# A helical minibinder against an OmpH family outer membrane protein

A tyrosine on a long helix is the landmark of this site on an OmpH family outer membrane protein from a Gammaproteobacteria bacterium. A 63-residue minibinder with two helices lies against it and the surrounding surface. Structures and outcomes alike are computed, with each verdict on binding drawn from a predicted interface rather than a measurement.

Target sequence: MVRKKSKKWLLPAVLLLSLSSQAELKIVVINAEQAILQSEEGKAKIEAIRTAVEADELKIQSLSDQMKSLQERLAKDAEVISDGEKQKLQKEIEDLNIDAQFELQKYQKKGNELQQDLMREMTPKLQAVLQDLIEVEGYDLVMPRAGLLYTNAKHNITRKVTEKLNEKQ

Starting binder: DFDDELERFFFRQDLGHNMRKYKLKIKVAGAAGDEELYEEYKEKYEELEEEFEEEMEEEEEEE

Modelled complex:
């Protein structure tokens, strides 16, 4: 008696399942750079970059500190040193500034090159992880977060991609 | 095009490095006594800092 009513109800339920299955797209959003940089390997590579440029930063800071010391000496002793001594100190500051500008250019170039190398190394790993997730999860579209005015957080897979990057290495 | 997307986003990785670069530039300009350049670099640093804060706010909203 109760089973006859369930038979009639099953036909509508089958139709609803078919419509839902055919109409639903799996769209996800990713911030690829954030996924890489928040991964354990990405963090380690960033730290290696910081270490690799540390000597250049310290040299620039040392040159700046020497320049500051000479400026303070000029300000403190302005009324007791000769014009010749003032010109000598100003020349030393100028020479140090030239050296600092060279070191700043080197710092910028080295940092840019190391960051490009990081992305070149991590891109194939990200692509492999993302391909695996697309196949397992059945994603139909993967969109960059950049350029979207709004997305619901439920679509964002950045953290899941980071976790998968960590599993592979 | 996935590779192009990652290359497009490389600039956002540079925000941290550019901020450190401008901190050093500000320090050097101040030590050199170049007031005009000091103020110029300070303004550029503040623009980068604001851009970095906007990026962090967008990431929090996505969570």
């Amino acid at each position: 008696m109760v089973r006859k009513k369930s038979k009639k109800w099953l036909l509508p339920a089958v139709l609803l399942l078919s419509l839902s299955s055919q109409a639903e797209l799996k769209i996800v959003v990713i911030n690829a750079e954030q996924a890489i940089l928040q991964s354990e390997e990405g963090k380690a590579k960033i730290e290696a970059i910081r270490t690799a440029v540390e000597a250049d930063e310290l040299k620039i800071q040392s040159l700046s500190d020497q320049m500051k010391s000479l400026q303070e000496r000029l300000a403190k002793d302005a009324e007791v040193i000769s014009d010749g001594e003032k010109q000598k100190l100003q020349k030393e500051i100028e020479d140090l500034n030239i050296d600092a500008q060279f070191e700043l250019q080197k710092y910028q170039k080295k940092g840019n090159e190391l960051q490009q190398d990081l992305m070149r190394e991590m891109t194939p790993k990200l692509q492999a992880v993302l391909q695996d997730l697309i196949e397992v999860e059945g994603y139909d579209l993967v969109m960059p977060r950049a350029g979207l005015l709004y997305t619901n957080a439920k679509h964002n897979i950045t953290r899941k991609v980071t976790e998968k990057l960590n599993e592979k290495q | 095009d996935f590779d192009d997307e990652l290359e497009r986003f490389f600039f956002r990785q540079d925000l941290g490095h550019n901020m450190r670069k401008y901190k050093l530039k500000i320090k050097v300009a101040g030590a050199a006594g170049d007031e005009e350049l000091y103020e110029e670099y300070k303004e550029k640093y503040e623009e980068l800092e604001e851009e970095f804060e906007e990026e962090m706010e967008e990431e929090e909203e996505e969570e």

The binder's first helix runs from the target's Leu126 and Leu130, past Met119 and the landmark Tyr107, to Ser64 and Gln71. Mutations always refer to the binder. Each variant is made from and compared with the working design, the best so far.

## The first helix and its acidic N-terminus

For E5Y+D14S+R20H+K27N, the predicted effect is negative. The binder's Asn27 keeps the backbone hydrogen bond to target Ser64, but cannot make the salt bridge that Lys27 forms with target Asp65. His20 sheds the contact of Arg20 with the like-charged target Arg50, Tyr5 settles against target Pro144, and Ser14 stays marginal. Elsewhere, binder Gln13 gains a backbone hydrogen bond to target Glu33, while binder Lys21 leaves Tyr107. The lost salt bridge is a plausible cost, although these mutations cannot be judged separately.

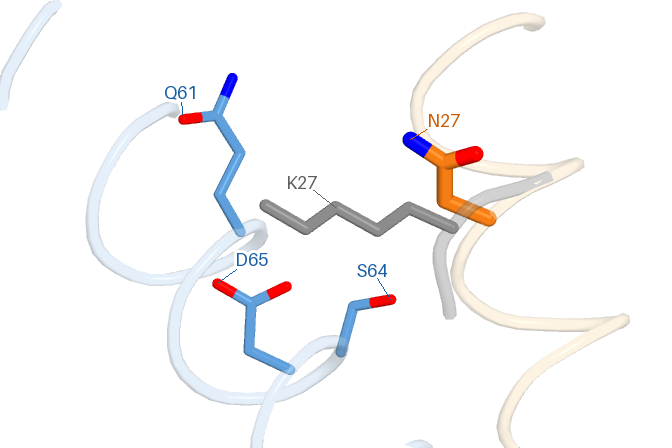
K27N beside target Gln61, Ser64 and Asp65, with the old side chain in gray, the new one in orange and target residues in blue. Only one of the repeated predictions is pictured each time, with dashes for its possible hydrogen bonds; some don't hold up in repeat predictions, and the text doesn't count them.

L24S has a strongly negative predicted effect. In the working design, Leu24 nestles against the target's Glu57, Ile60 and Tyr107; with serine, the binder has no reliably predicted placement. A short, polar side chain probably leaves the hydrophobic surfaces of the isoleucine and tyrosine poorly covered.

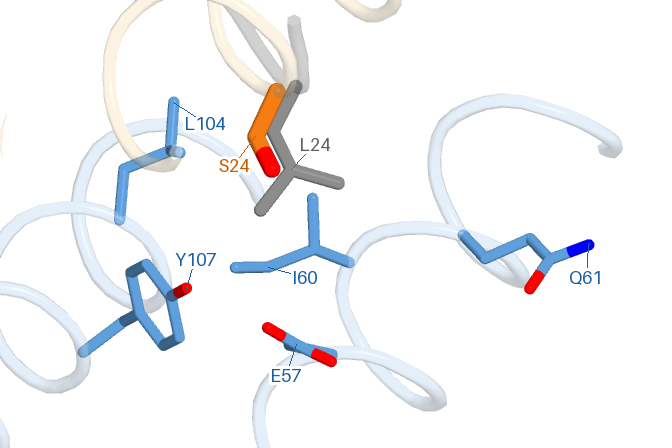
L24S with target Glu57, Ile60, Leu104 and Tyr107.

The predicted effect of D3E is neutral. Binder Asp3 only grazes target Gln127, and the longer glutamate finds no lasting partner. The charge is conserved, and there is little contact to lose.

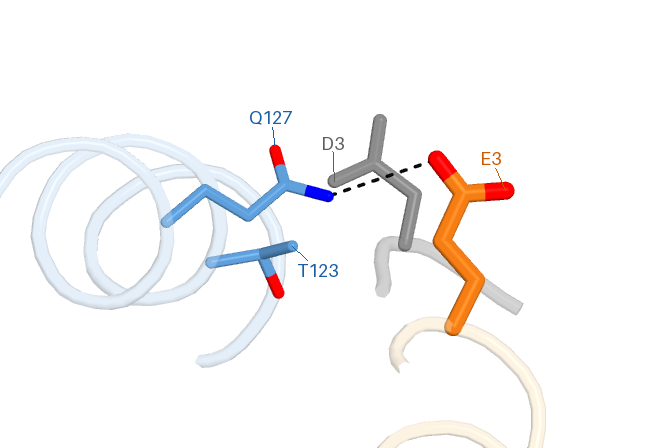
D3E near target Thr123 and Gln127.

E5D is likewise neutral in the prediction. Binder Glu5 brushes the target's Ile30 and Pro144, whereas Asp5 rests on target Ala32. Binder Leu6 and Phe9 also reach target Met119, and binder Gln13 meets target Gln115. These additions bring no advantage, and the starting binder remains the working design.

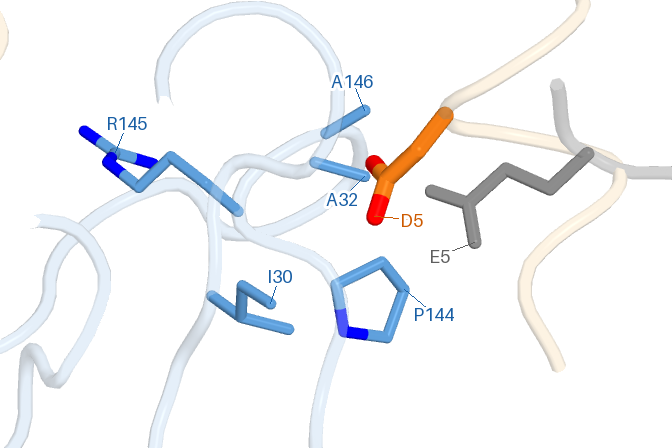
E5D near target Ile30, Ala32 and Pro144, with the old binder superposed on the new pose.

## The surface around Tyr107

With L24F, the predicted effect is strongly negative. The contacts of Leu24 with target Glu57, Ile60 and Tyr107 give way to an uncertain binding pose. Phenylalanine is hydrophobic too, so the likely difficulty is shape: a broad, rigid ring may not fit where branched leucine does.

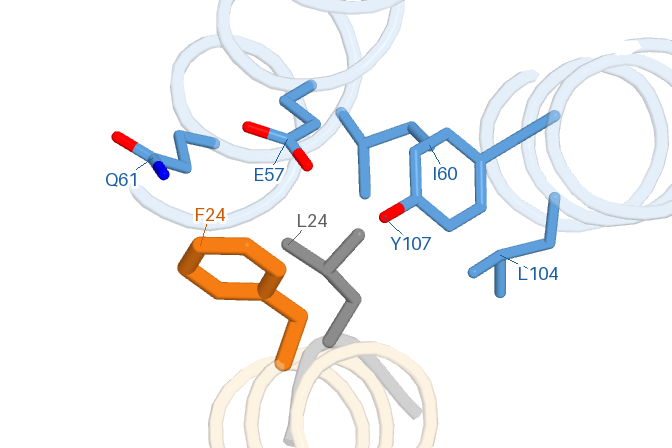
L24F among target Glu57, Ile60 and Tyr107, with the variant superposed on the earlier design's pose.

R20Q+L24W+E62F+E63R also has a strongly negative predicted effect. The model cannot place this binder with confidence, so its new contacts are unknown. Before mutation, Arg20 lies against target Arg50, and Glu62 and Glu63 skim target Arg145 and Arg159, respectively. Tryptophan is bulkier still than phenylalanine, making position 24 the natural suspect, though the other mutations may contribute.

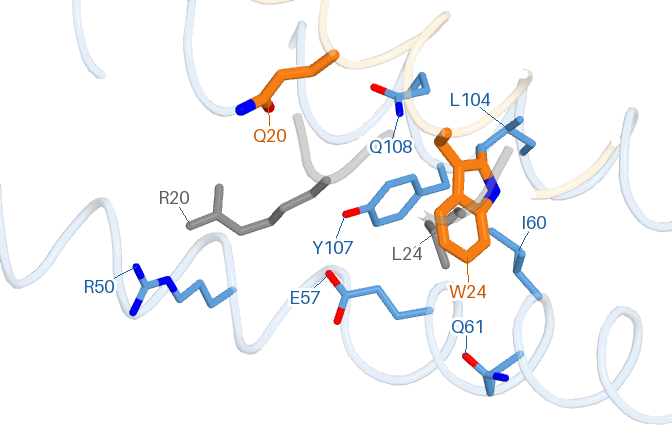
L24W and R20Q with target Arg50, Glu57, Ile60 and Tyr107.

For K21L, the predicted effect is positive. Leu21 lies against the same target residues as Lys21, Tyr107 and Gln108, but offers a compact hydrocarbon surface without a charge. That probably suits the aromatic ring better and avoids partly burying an ammonium group. Binder His17 gains a hydrogen bond to the backbone of Gln108, and binder Phe9 and Arg12 pick up target Ile36 and Glu33, respectively. K21L is carried into the working design.

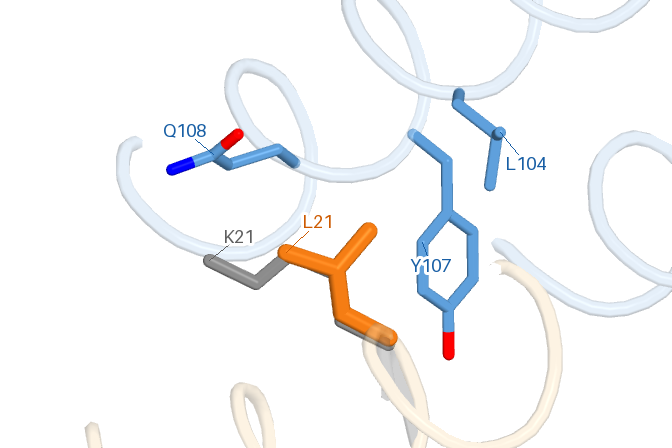
K21L beside target Leu104, Tyr107 and Gln108.

## From Ile36 to Gln115 and the Arg145 loop

F9L leaves the prediction essentially unchanged. Binder Phe9 now spans the target's Glu33, Ile36, Leu37 and Met119, whereas Leu9 merely brushes target Ala146. Binder Arg12 also loses its salt bridge to Glu33, and binder Glu5 slips off target Pro144. The contacts do not explain why these losses cost so little. The working design keeps Phe9.

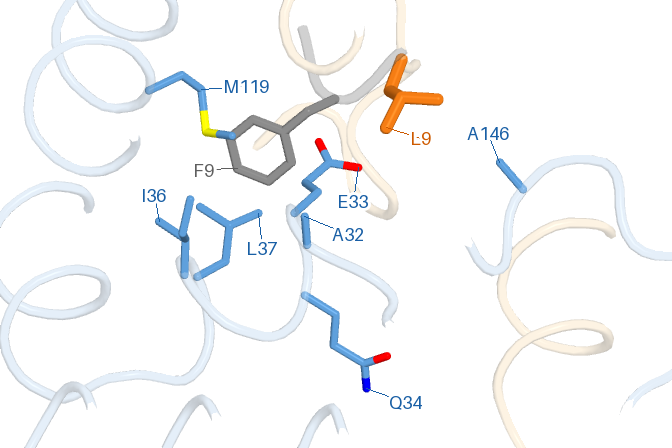
F9L with target Glu33, Ile36, Leu37, Met119 and Ala146.

The predicted effect of H17Q is strongly negative. Binder His17 lies across the target's Tyr107, Gly111 and Gln115 and hydrogen bonds to the backbone of Gln108; with glutamine, no dependable pose emerges. Glutamine can form hydrogen bonds too, which suggests that the ring is what matters. Lacking a side chain, Gly111 leaves a shallow space on the helix that a flat ring can cover.

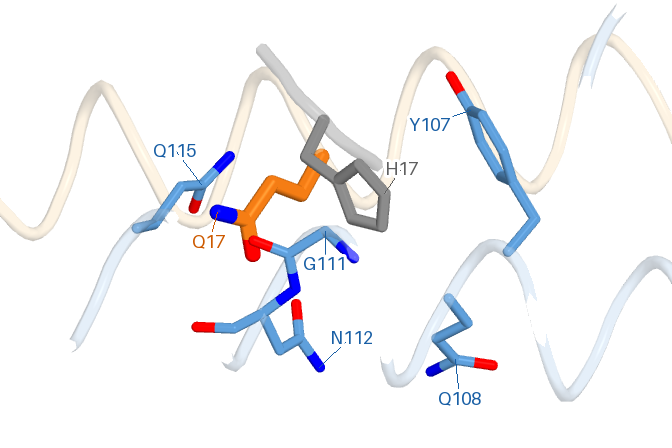
H17Q beside target Tyr107, Gln108, Gly111 and Gln115, with the variant superposed on the earlier design's pose.

F9L+D14Q+H17F+E62D has a positive predicted effect. Binder Phe17 covers target Tyr107, Gln108, Gly111 and Gln115, keeping a ring in place without histidine's hydrogen bond. Gln14 forms a backbone hydrogen bond with Gln115, which Asp14 only grazes, while Leu9 contacts target Ala32, Glu33 and Ile36. On the second helix, Asp62 keeps the contact of Glu62 with target Arg145, and adds a salt bridge to it and a hydrogen bond to target Asn156. Binder Phe2 loses target Leu126, and binder Gln13 loses its backbone hydrogen bond to Gln115.

Because F9L alone is neutral, the gain probably involves the ring, the new polar contacts or both, but no single mutation can be credited. All four enter the working design.

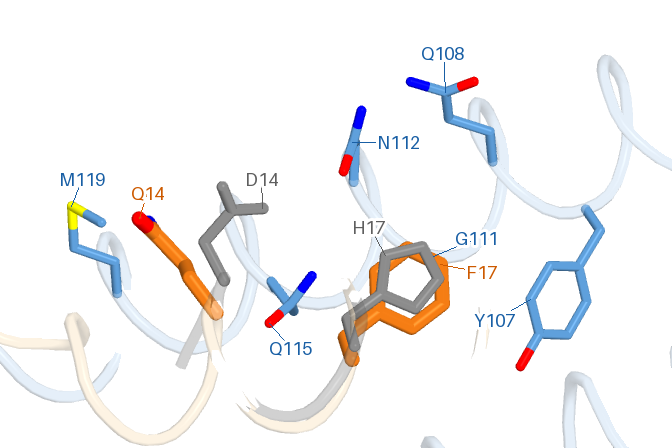
H17F and D14Q with target Tyr107, Gln108, Gly111 and Gln115.

For F10Q+L21F+D62S+E63S, the prediction shows no net effect. Binder Gln10 retains target Met119 but gives up the contacts of Phe10 with target Ile36 and Leu118. Ser62 loses the salt bridge to target Arg145 and the hydrogen bond to Asn156, and Ser63 only skims Arg145. Meanwhile, Phe21 adds target Leu104 to Tyr107 and Gln108, binder Leu9 reaches target Leu37, and binder Gln13 recovers its backbone hydrogen bond to Gln115. Gains may offset losses, or the lost contacts may carry little weight. The working design is unchanged.

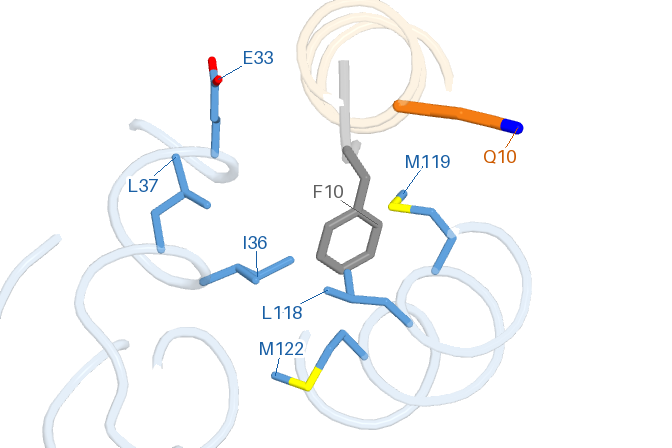
F10Q with target Ile36, Leu118 and Met119.

## The rim at Pro144 and the Ser64 patch

E5Q is predicted to make no appreciable difference. In the working design, binder Glu5 rests on target Pro144, while Gln5 has no persistent contact. Neither that contact nor the negative charge appears important.

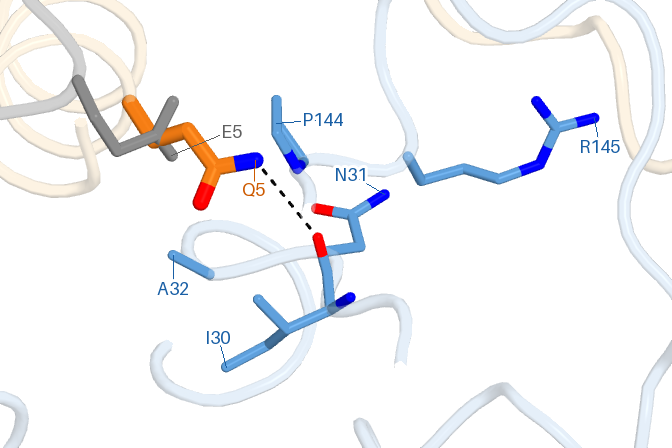
E5Q near target Ala32, Pro144 and Arg145.

The predicted effect of E5Y+R8Q+Q14L+E59L is neutral. Binder Tyr5 lies against target Ala32 and Pro144 and hydrogen bonds to the backbone of Ala32, but Gln8 drops the contact of Arg8 with target Ala146. Leu14 rests on target Gln115 without the backbone hydrogen bond of Gln14, and Leu59 touches target Gln34 as Glu59 does. Together, these more hydrophobic or less charged side chains offer no advantage and are not retained.

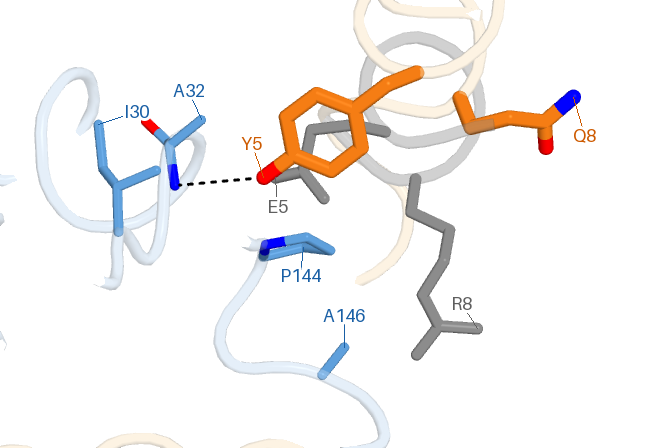
E5Y and R8Q with target Ala32, Pro144 and Ala146.

E5I+A31S+E58A+E63G also comes out neutral in the prediction. Like Ala31, binder Ser31 sits against the target's Ser64, Met67 and Lys68 and makes a backbone hydrogen bond to Gln71. It adds hydrogen bonding to Ser64, including its backbone, which may do little more than replace bonds to water. Ile5, Ala58 and Gly63 have no stable partners, so the binder gives up Glu5's contact with target Pro144 and Glu58's faint approach to the Arg145 loop. Binder Arg12 also stops resting on target Glu33.

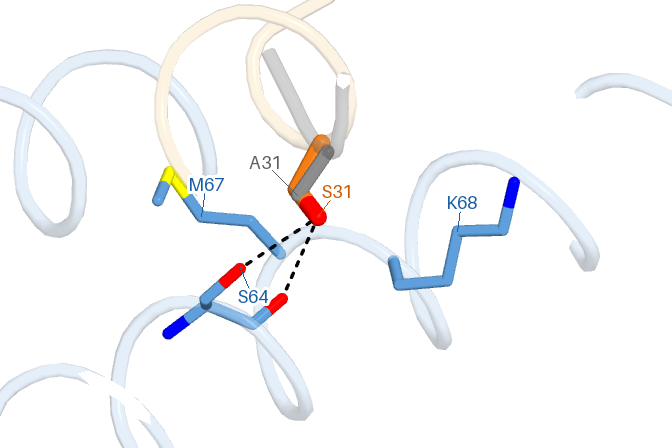
A31S against target Ser64, Met67 and Lys68.

## Hydrophobic contacts along the first helix and the adjoining loop

F2Y+F10Y+F11M+L24V gives a strongly negative predicted effect. Binder Val24 contacts target Ile60 and Leu104 but loses Leu24's reach to Glu57 and Tyr107. Tyr10 keeps target Met119 while losing Ile36 and Leu118. Tyr2 preserves the contacts of Phe2 with target Gln127 and Leu130, and Met11 loses only a glancing touch on target Glu33. Binder Arg20 moves away from the like-charged target Arg50.

Valine is shorter than leucine and less favorable in a helix. Since the neutral variant containing F10Q loses the same position 10 contacts, L24V is the likelier cause, though it is not isolated.

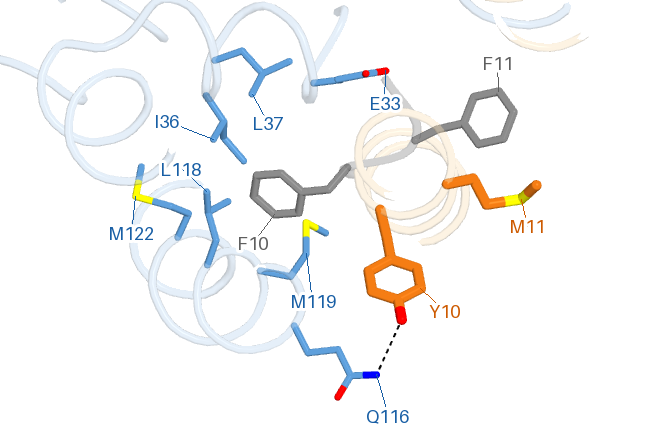
F10Y and F11M near target Glu33, Ile36, Leu118 and Met119.

For G33L, the predicted effect is negligible. Gly33, in the loop between the binder's helices, scarcely reaches target Gln71, and leucine makes fuller contact. Laying a hydrophobic group against this polar residue at the edge of the site apparently adds little.

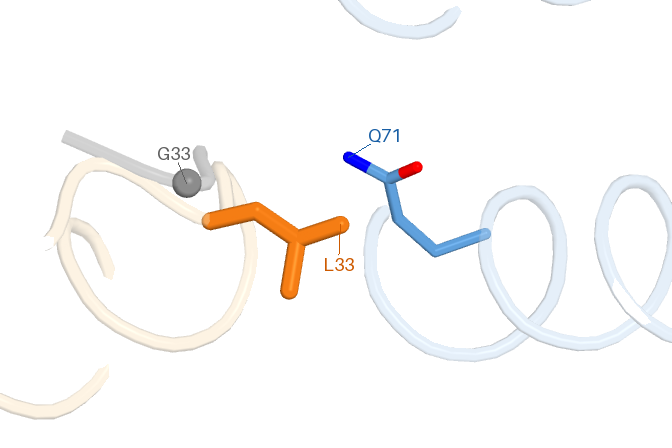
G33L beside target Gln71.

With F17P, the predicted effect is negative. Binder Pro17 loses the phenylalanine's coverage of target Tyr107, Gln108 and Gly111, retaining only a faint contact with Gln115. Proline lacks a flat aromatic face and a backbone NH, so it probably both uncovers this patch and disturbs the binder's helix.

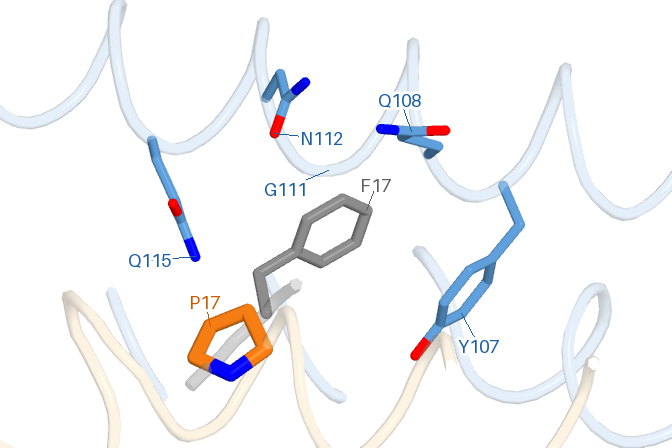
F17P with target Tyr107, Gln108, Gly111 and Gln115.

The prediction for E5Q+L9M+F11Y+E58I is neutral. Binder Met9 keeps Leu9's contacts with target Glu33 and Ile36 but not Ala32, and here Gln5 stays on target Pro144. Tyr11 and Ile58 make no lasting contact, replacing residues that are already marginal. Methionine seems an adequate hydrophobic substitute at position 9, and the working design stands.

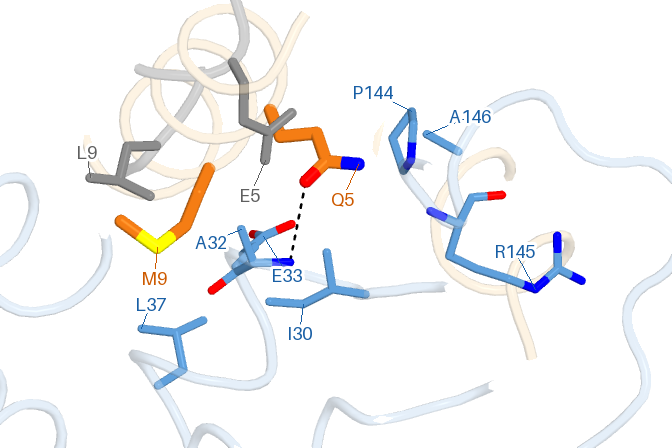
L9M and E5Q near target Ala32, Glu33 and Pro144.

## What the target favors

The best design carries F9L+D14Q+H17F+K21L+E62D. Its interface is confidently modelled, and its predicted binding is far better than that of the starting binder.

Final binder: DFDDELERLFFRQQLGFNMRLYKLKIKVAGAAGDEELYEEYKEKYEELEEEFEEEMEEEEEDE

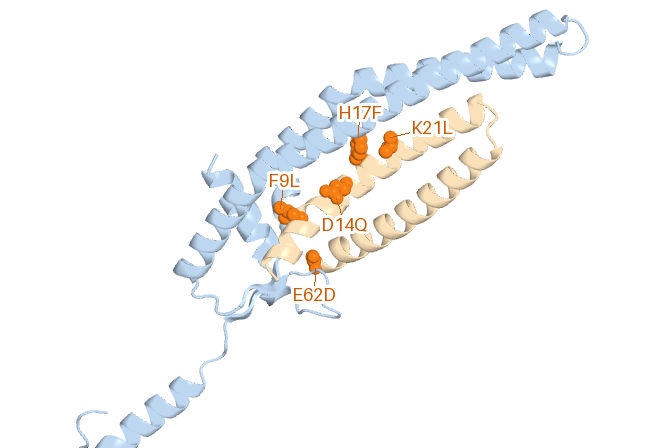
The final complex, with the target in pale blue, the binder in pale orange and side chains that differ from the start as orange spheres.

The predictions favor an intact helix that presents binder positions 17, 21 and 24 to the target's Tyr107. Position 24 is the most selective, favoring leucine against target Glu57, Ile60 and Tyr107. Serine and phenylalanine each carry a large predicted penalty, as do the combinations containing valine or tryptophan. Position 17 favors an aromatic ring over target Gly111, either histidine or phenylalanine, and disfavors glutamine and proline. Position 21 prefers hydrophobic leucine to lysine, with phenylalanine tolerated in combination.

The flanks are more permissive. Binder position 9 accepts phenylalanine, leucine or methionine near target Ile36, and position 31 accommodates alanine or serine beside target Ser64. The salt bridges from binder Lys27 to target Asp65 and from binder Asp62 to target Arg145 are reasonable to keep, although neither is shown to be necessary. Changes at binder positions 3, 5 and 33 bring no predicted gain, even where they add contacts. Above all, the predictions favor a close hydrophobic fit around Tyr107, without shrinking or enlarging Leu24 or removing the aromatic ring at position 17.